A lone tyrosine sits on a helix of the anti-sigma factor antagonist from Nocardioidaceae, with an acidic residue about a turn away on either side. That helix, with nearby strands and loops, was the site for an antibody Fv design, mutated round by round by a script. All structures and binding effects here were computed, and none was measured.

Target sequence: MPPSKLSALPDGRALVTLVGELDLAVAPDLVTEMEYAVDQVSPHLVLDLTGVDFIDSSGLTMLIRVRQITDDRGGSLVLTGAGEALEHLLTLTRLDELFDVRPRSEVIGEA

Starting Fv: VH: EVQLQQSGAELVKPGASVKLSCTASGFSSYLEHFHWVKQRPEQGLEWIGRINTRDGKTKYDPKFQGKATITADTSSNTAYLQLSSLTSEDTAVYYCARDAFMGYWGQGTTLTVSS VL: DIVLTQSQKFMSTSVGDRVSVTCKASQNIRYYVAWYQQKPGQSPKALIYSADDRHSGVPDRFTGSGSGTDFTLTISNVQSEDLAEYFCQQQRGYTWTFGGGTKLEIK

Predicted starting complex, target first:
């Protein structure tokens, strides 16, 4: 299973599914893929974090960078599938107001 | 229902220019790209390039730099492919495609360049 | 420039069979592969994107697989209407390129 996979939602937004640990080892490659997604698919990006089981400061920096990429293009960023640990981390760092976090069922359509 | 409607067949002389069109209907406003593809008989498919309709930015296969110009009119949801300095090598069917992964294709426009 | 090679130009099969069309990339393209079907006299129809995702309306007997450089389109329970040419396409590079095509004949 790849650490990230790009697809599309039925409405045309870019969907990136992330799996595993979001840390320094993978963050630069993920930013590159998000730039590709925004340029080739849509500046309206949805990150599905259901498979993410660890995130550190490098992972948070990556998310902030991705938000800036979508903002620079007049798009949007939605995070979904966030677990309790990520939501807690966003609250502790006061980043919860920076990101649009939605339940997966509200964002990912049928199947 | 989504639809891509391409302009009709063209018969043109060498050295001329031609502008082909592709009008989209029924697509989500999130979709921002049109792609163009060339197919010559028995030679398969060649991606020409694409345009992002939100900002007008284009990307071309180097083989089509200087030959092809892709433009769009967002008010009519229409993309255009202009081909210049036509030769017999430009005789082909031209397709437009849409969706992030080129999931929807138009019916094709036949261009014949004949002396 | 990323080159896609479909080593089999022609394939012949029978209704009910399982057939696999292969595509090899000249460099790692991860999962950025699409598959298209083109029936005689028709425009291409998209089948698969992102290596294994089926486009809406595509029968589940069409499956995509592979990653990196080696990719496969598998058609299970082949039907007579599957007579077509099949193309792979990479969507990773700066420019997008197609494979040369594989013509499937059904007996």
């Amino acid at each position: 299973m790849p650490p990230s996979k790009l697809s599309a939602l039925p409405d045309g937004r870019a969907l990136v599914t992330l799996v595993g640990e979001l840390d320094l080892a993978v963050a630069p490659d993920l930013v590159t893929e998000m730039e590709y997604a925004v340029d080739q698919v849509s500046p309206h990006l949805v990150l599905d974090l259901t498979g993410v089981d660890f995130i550190d400061s490098s992972g948070l920096t990556m998310l902030i960078r991705v938000r800036q990429i979508t903002d620079d293009r007049g798009g949007s960023l939605v995070l979904t599938g966030a677990g309790e640990a990520l939501e807690h981390l966003l609250t502790l760092t006061r980043l919860d107001e920076l990101f649009d976090v939605r339940p997966r069922s509200e964002v990912i359509g049928e199947a | 229902e989504v639809q891509l409607q391409q302009s009709g067949a063209e018969l043109v002389k060498p050295g001329a220019s031609v502008k082909l069109s592709c009008t989209a209907s029924g697509f989500s406003s999130y979709l921002e790209h049109f792609h163009w593809v060339k197919q010559r008989p028995e030679q398969g498919l060649e991606w020409i390039g694409r345009i992002n309709t939100r900002d007008g930015k284009t990307k071309y296969d180097p083989k089509f730099q200087g030959k092809a110009t892709i433009t769009a009119d967002t008010s009519s949801n229409t993309a255009y492919l202009q081909l210049s300095s036509l030769t017999s090598e430009d005789t082909a069917v031209y397709y437009c495609a849409r969706d992030a992964f080129m999931g929807y294709w138009g019916q094709g426009t036949t261009l014949t360049v004949s002396s | 420039d990323i080159v896609l090679t479909q080593s089999q130009k022609f394939m012949s099969t029978s209704v009910g069979d399982r057939v696999s069309v292969t595509c090899k990339a000249s460099q790692n393209i991860r999962y950025y592969v699409a598959w298209y079907q083109q029936k005689p006299g028709q425009s291409p129809k998209a089948l698969i994107y992102s290596a294994d995702d089926r486009h809406s309306g595509v029968p589940d007997r069409f499956t995509g697989s592979g990653s990196g450089t080696d990719f496969t389109l598998t058609i299970s329970n082949v039907q007579s209407e599957d007579l077509a040419e099949y193309f792979c396409q990479q969507q990773r590079g700066y420019t997008w390129t197609f494979g040369g095509g594989t013509k499937l004949e059904i007996k």

The prefixes H: and L: mark the antibody's heavy and light chains, and unprefixed residues belong to the target. Numbering is sequential along each chain.

## Round 1: H:Glu32Pro and H:Arg54Lys

H:Glu32, which rested against Pro43, became proline. H:Arg54, which lay against Arg73 and hydrogen-bonded to its backbone, became lysine. Predicted binding was about the same, so the starting design stayed. The proline still met Pro43, the lysine bonded to the Gly74 backbone, and the H:Tyr30 backbone gained a bond to Ser42. Similar contacts had apparently replaced the old ones.

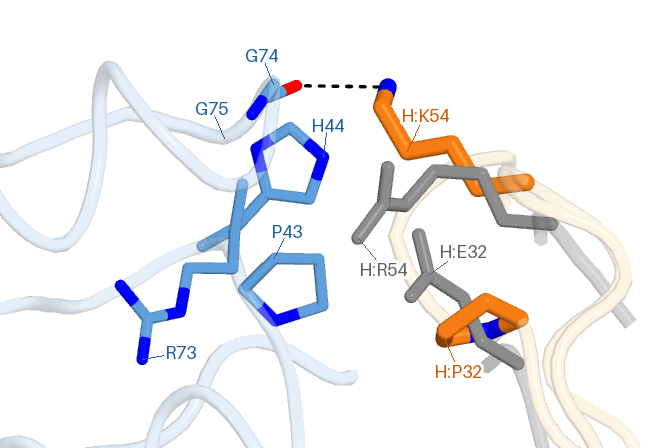
H:Arg54Lys and H:Glu32Pro, with old side chains in gray and new ones in orange, beside target residues including Pro43, Arg73 and Gly74 in blue. Throughout, dashed lines are the polar contacts of just the one model drawn; the text counts only contacts that most of the models share.

## Round 2: H:Arg54Lys and L:Ser50Ala

H:Arg54Lys again removed the arginine at Arg73, while L:Ser50Ala changed a serine hydrogen-bonded to Lys5 and the Leu6 backbone. The calculation had no real preference, and neither mutation was kept. The lysine found no lasting partner, and alanine retained only its backbone bond to Lys5. H:His33 and L:Arg30 also lost hydrogen bonds, suggesting that several polar contacts contributed little.

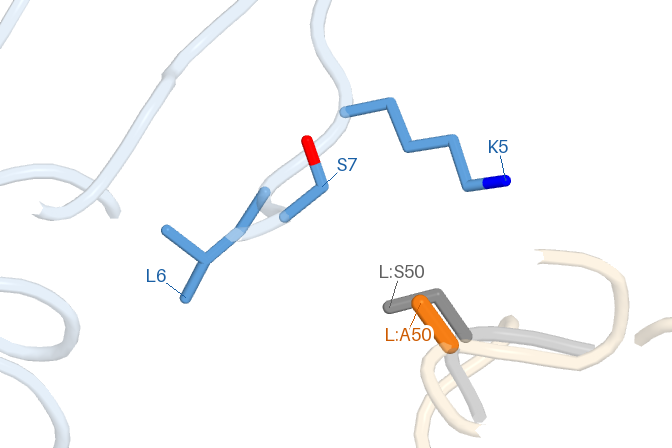
L:Ser50Ala beside target Lys5, Leu6 and Ser7.

## Round 3: H:Ser28Thr and L:Asp53Thr

Threonine replaced both H:Ser28, which hydrogen-bonded to the Asp11 backbone, and L:Asp53, which formed a salt bridge with Lys5. The pair was expected to hurt and was dropped. Each threonine only grazed the old partner, and H:His33 lost Asp39 and Gln40, although L:Tyr49 gained a bond to the Ala8 backbone. Either mutation could have been responsible.

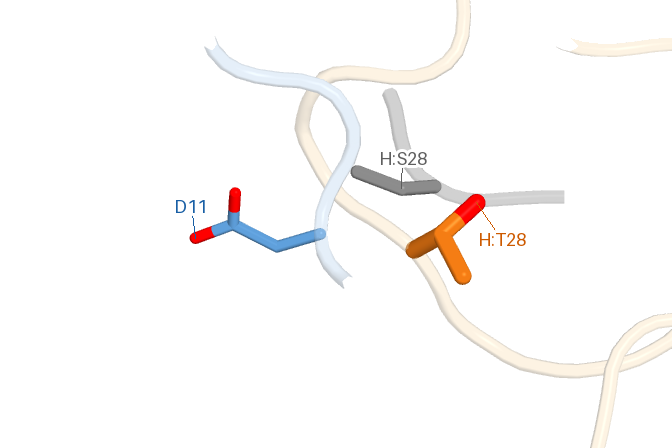
H:Ser28Thr beside target Asp11.

## Round 4: H:Arg54Lys and H:Asp99Gly

H:Arg54Lys, at the Arg73 contact, was paired with H:Asp99Gly, at a CDR-H3 position with no stable target contact. The result was a better predicted binder and became the best design so far.

Neither new residue held the target steadily. Elsewhere, H:Arg50 and H:Lys59 gained salt bridges to Asp39 and the H:Tyr30 backbone bonded to Ser42, while H:Ala100 eased off Val41. Removing a negative charge and freeing the loop backbone may have helped those contacts form. Earlier pairs containing H:Arg54Lys had been neutral, but the glycine was never tested alone.

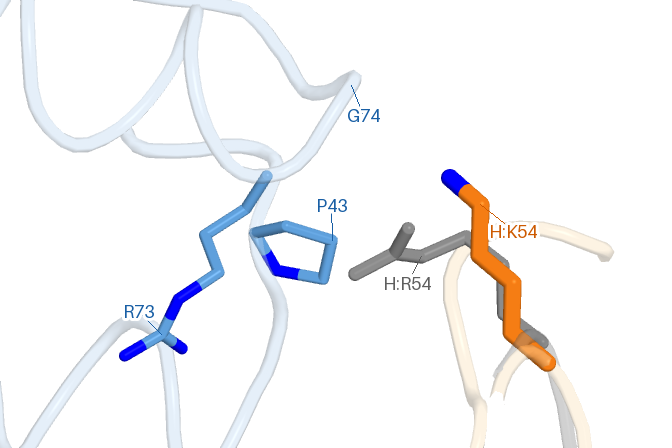
H:Arg54Lys near target Pro43, Arg73 and Gly74.

## Round 5: H:Ser28Asp and L:Tyr32Trp

H:Ser28Asp altered the serine bonded to the Asp11 backbone. L:Tyr32Trp enlarged a residue that lay against Leu6 and Tyr36 and hydrogen-bonded to Glu33. The calculation disfavored the pair. Tryptophan additionally reached Val41, but both old hydrogen bonds disappeared, as did the H:Arg50 salt bridge, despite new bonds elsewhere. Placing aspartate against Asp11 may also have caused charge repulsion.

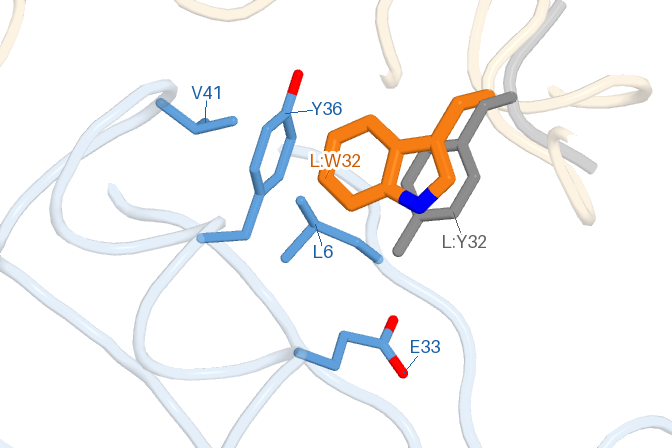
L:Tyr32Trp among target Leu6, Glu33, Tyr36 and Val41.

## Round 6: H:His33Leu and H:Phe101Ser

Leucine replaced H:His33, which touched Gln40 and bonded to the Asp39 backbone. Serine replaced H:Phe101, whose ring sat against Leu6, Ser7, Ala8 and Val41. This was a far poorer predicted binder. The complex could not be modelled reliably, so there were no new contacts to interpret. Stripping the ring from a largely hydrophobic patch was a plausible cause, though losing histidine may have contributed.

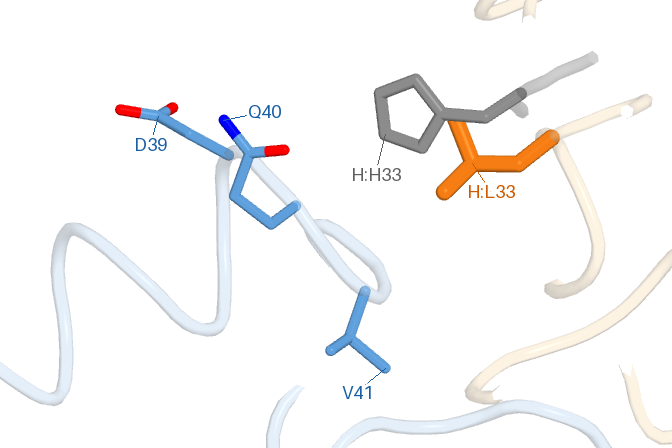
H:His33Leu with target Asp39, Gln40 and Val41.

## Round 7: H:Phe101Gly and L:Tyr32Phe

H:Phe101Gly removed the same ring from Leu6, Ser7, Ala8 and Val41, and L:Tyr32Phe removed the hydroxyl bonded to Glu33. Together they were strongly disfavored by the calculation. Glycine made no lasting contact, while the new phenylalanine kept Leu6 and Tyr36 but lost Glu33. Two large setbacks now shared the loss of H:Phe101, suggesting that its hydrophobic packing mattered.

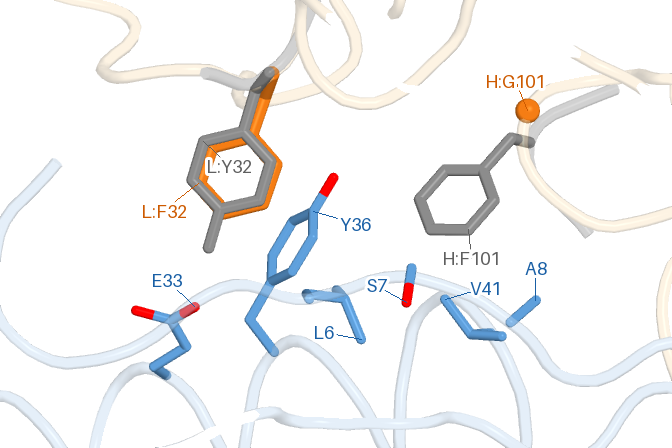
L:Tyr32Phe and H:Phe101Gly with target Leu6, Ser7, Ala8, Glu33, Tyr36 and Val41.

## Round 8: L:Arg30Tyr and L:Arg92Glu

L:Arg30, which formed a salt bridge with Glu33 and bonded to the Ser4 backbone, became tyrosine. L:Arg92, which only brushed Tyr36, became glutamate. The pair was expected neither to help nor to hurt, and was not kept. Tyrosine lost both contacts, and glutamate remained marginal. Water may have competed for the lost interactions, making them cheap to give up.

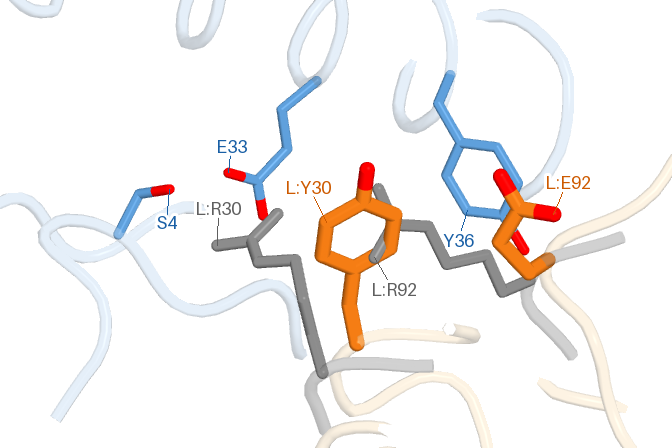
L:Arg30Tyr and L:Arg92Glu near target Ser4, Glu33 and Tyr36.

## Round 9: H:Arg50Lys and L:Tyr32Lys

Lysines replaced H:Arg50, a salt-bridge partner of Asp39, and L:Tyr32, which contacted Leu6, Glu33 and Tyr36. A much poorer predicted binder resulted. H:Lys50 bonded to Gln40 instead, H:Lys59 also lost its bridge to Asp39, and L:Lys32 scarcely reached Tyr36. Positive charge alone apparently could not reproduce arginine's geometry, although the lost light-chain packing could also explain the drop.

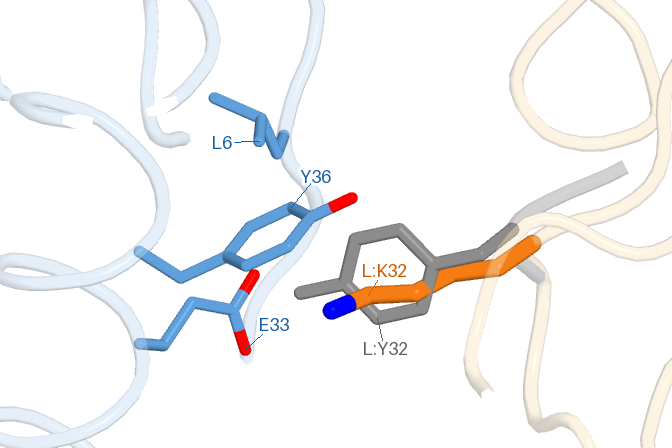
L:Tyr32Lys beside target Leu6, Glu33 and Tyr36.

## Round 10: H:Tyr30Gln and L:Tyr32Leu

H:Tyr30Gln removed a ring spread across Asp11, Gly12, Arg13 and His44, while L:Tyr32Leu removed the one at Leu6, Glu33 and Tyr36. These mutations were expected to hurt. Glutamine kept only His44 and lost the backbone bond to Ser42, and leucine kept only Tyr36. Reduced surface coverage was the likely cost, but it could not be divided between them.

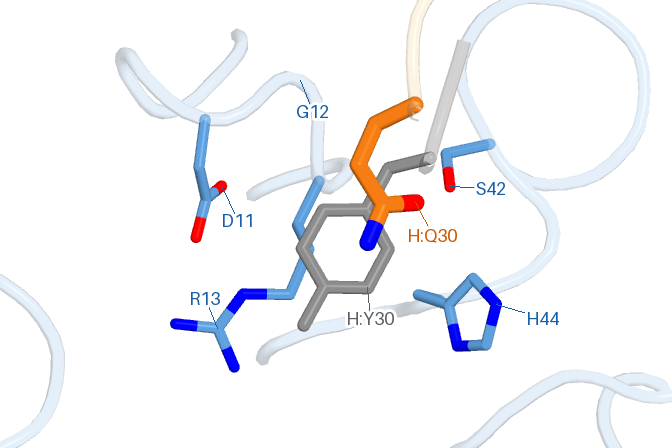
H:Tyr30Gln with target Asp11, Gly12, Arg13, Ser42 and His44.

## Round 11: L:Ser50Ala and L:Asp53Trp

L:Ser50, bonded to Lys5 and Leu6, became alanine, and L:Asp53, paired with Lys5, became tryptophan. The variant was disfavored by the calculation. Alanine lost the Leu6 bond, and tryptophan left Lys5 to lie against Ser7. Since L:Ser50Ala had been tolerated in round 2, the bulky tryptophan or the loss of two neighboring polar contacts seemed the likelier cause.

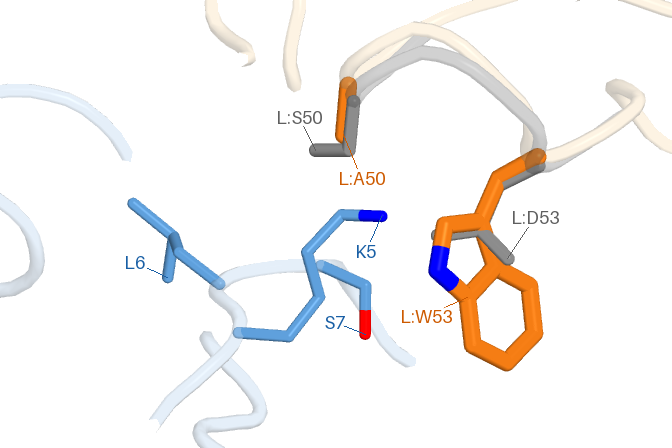
L:Ser50Ala and L:Asp53Trp along target Lys5, Leu6 and Ser7.

## Round 12: H:Ala100Tyr and L:Trp96Leu

H:Ala100Tyr enlarged a residue that skimmed Ala8 and Val41, and L:Trp96Leu shrank one that leaned on Gln40. Predicted binding hardly moved, and the best design so far stood. Tyrosine settled against Ala8 and Pro10, while leucine lost Gln40. The gain and loss may have cancelled, or both may have been minor.

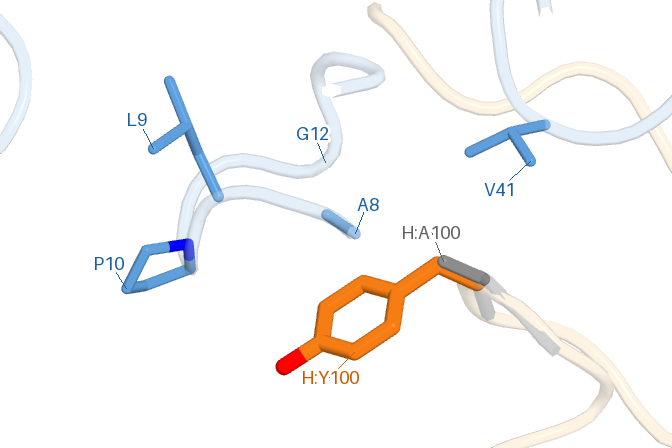
H:Ala100Tyr near target Ala8, Pro10 and Val41.

## Round 13: H:Ser28Arg and L:Arg92Met

Arginine replaced H:Ser28 at the Asp11 backbone, and methionine replaced L:Arg92 at the fringe of Tyr36. This made a poorer predicted binder. Methionine stayed peripheral, while arginine touched Asp11 and bonded to the Pro10 backbone. Meanwhile, H:Tyr30 lost Ser42, H:Leu31 lost Gly12, and the H:Arg50 salt bridge broke. All three larger replacements for H:Ser28 had come in disfavored pairs, hinting that a small residue fitted best.

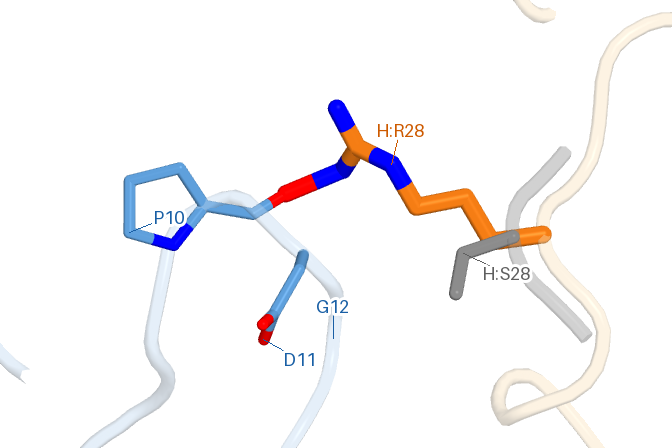
H:Ser28Arg beside target Pro10, Asp11 and Gly12.

## Round 14: L:Asp53Thr and L:Tyr94Leu

L:Asp53Thr again removed a salt-bridge partner of Lys5, this time alongside L:Tyr94Leu, at a position without consistent target contact. The calculation was indifferent, and the pair was set aside. Threonine only grazed Lys5, leucine found no partner, and H:Lys54 gained a bond to the Arg73 backbone. This bridge therefore looked dispensable, shifting suspicion for round 3 toward H:Ser28Thr.

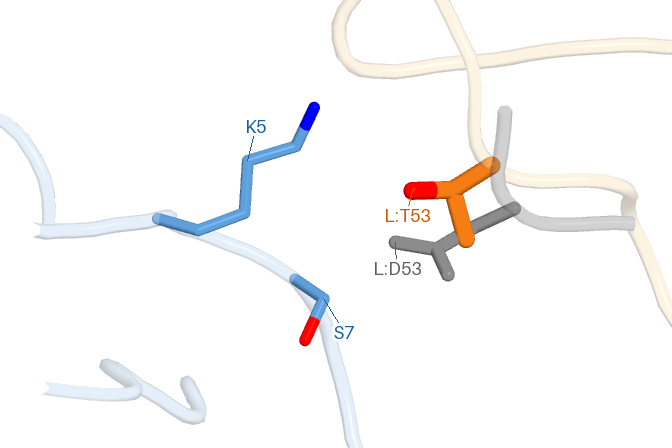
L:Asp53Thr near target Lys5 and Ser7.

## Round 15: L:Tyr32Asn and L:Trp96Ser

L:Tyr32, in contact with Leu6, Glu33 and Tyr36, became asparagine, and L:Trp96, against Gln40, became serine. The calculation favored the pair, and both were kept.

Asparagine touched only Tyr36, and serine had no stable contact. H:His33 lost Asp39 and Gln40, and L:Tyr31 lost its bond to Glu33. However, L:Arg92 gained a salt bridge to Glu33, and L:Arg30 now pressed against that residue. Smaller polar side chains may have let the arginines close in, though with so many losses the contacts did not fully explain the gain.

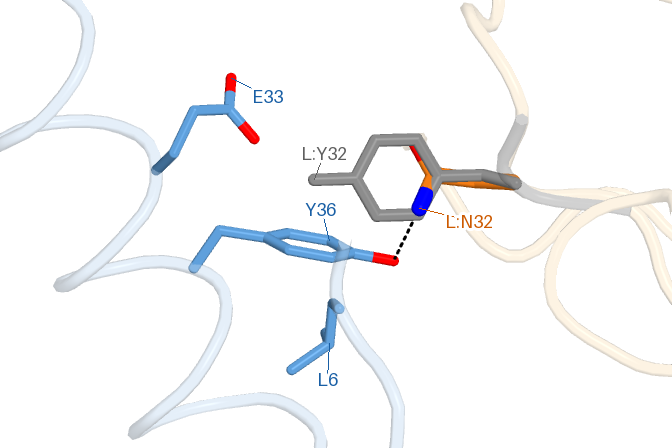
L:Tyr32Asn beside target Leu6, Glu33 and Tyr36.

## What the predictions favored

The best design overall came from round 15 and carried H:Arg54Lys, H:Asp99Gly, L:Tyr32Asn and L:Trp96Ser. It was a far better predicted binder than the start.

Final Fv: VH: EVQLQQSGAELVKPGASVKLSCTASGFSSYLEHFHWVKQRPEQGLEWIGRINTKDGKTKYDPKFQGKATITADTSSNTAYLQLSSLTSEDTAVYYCARGAFMGYWGQGTTLTVSS VL: DIVLTQSQKFMSTSVGDRVSVTCKASQNIRYNVAWYQQKPGQSPKALIYSADDRHSGVPDRFTGSGSGTDFTLTISNVQSEDLAEYFCQQQRGYTSTFGGGTKLEIK

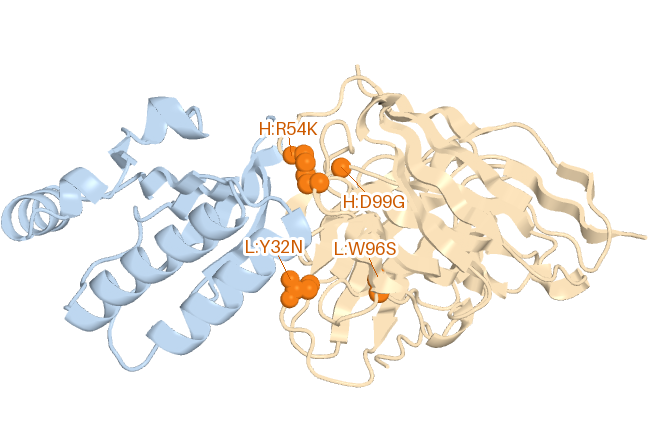
The final complex, with the target in pale blue, the binder in pale orange and the side chains that differ from the start as orange spheres.

Because mutations came in pairs, lessons about single positions remained inferences. The predictions favored aromatic rings at H:Phe101, against Leu6, Ser7 and Val41, and at H:Tyr30, across Asp11 to Arg13 and His44. They also favored the small hydrogen-bonding H:Ser28 at the Asp11 backbone.

Both predicted gains added salt bridges to the helix's acidic residues: H:Arg50 and H:Lys59 at Asp39, then L:Arg92 alongside L:Arg30 at Glu33, although those light-chain arginines had earlier been replaceable. L:Tyr31 and L:Ser50 held the Leu6 backbone, while L:Asp52 and the more expendable L:Asp53 paired with Lys5. Facing Tyr36, no ring was needed, since L:Asn32 served when accompanied by L:Ser96.

The calculation disfavored designs that removed either heavy-chain aromatic anchor, enlarged H:Ser28, broke the Asp39 salt bridges, or gave up neighboring polar contacts at Lys5 and Leu6 in exchange for bulk.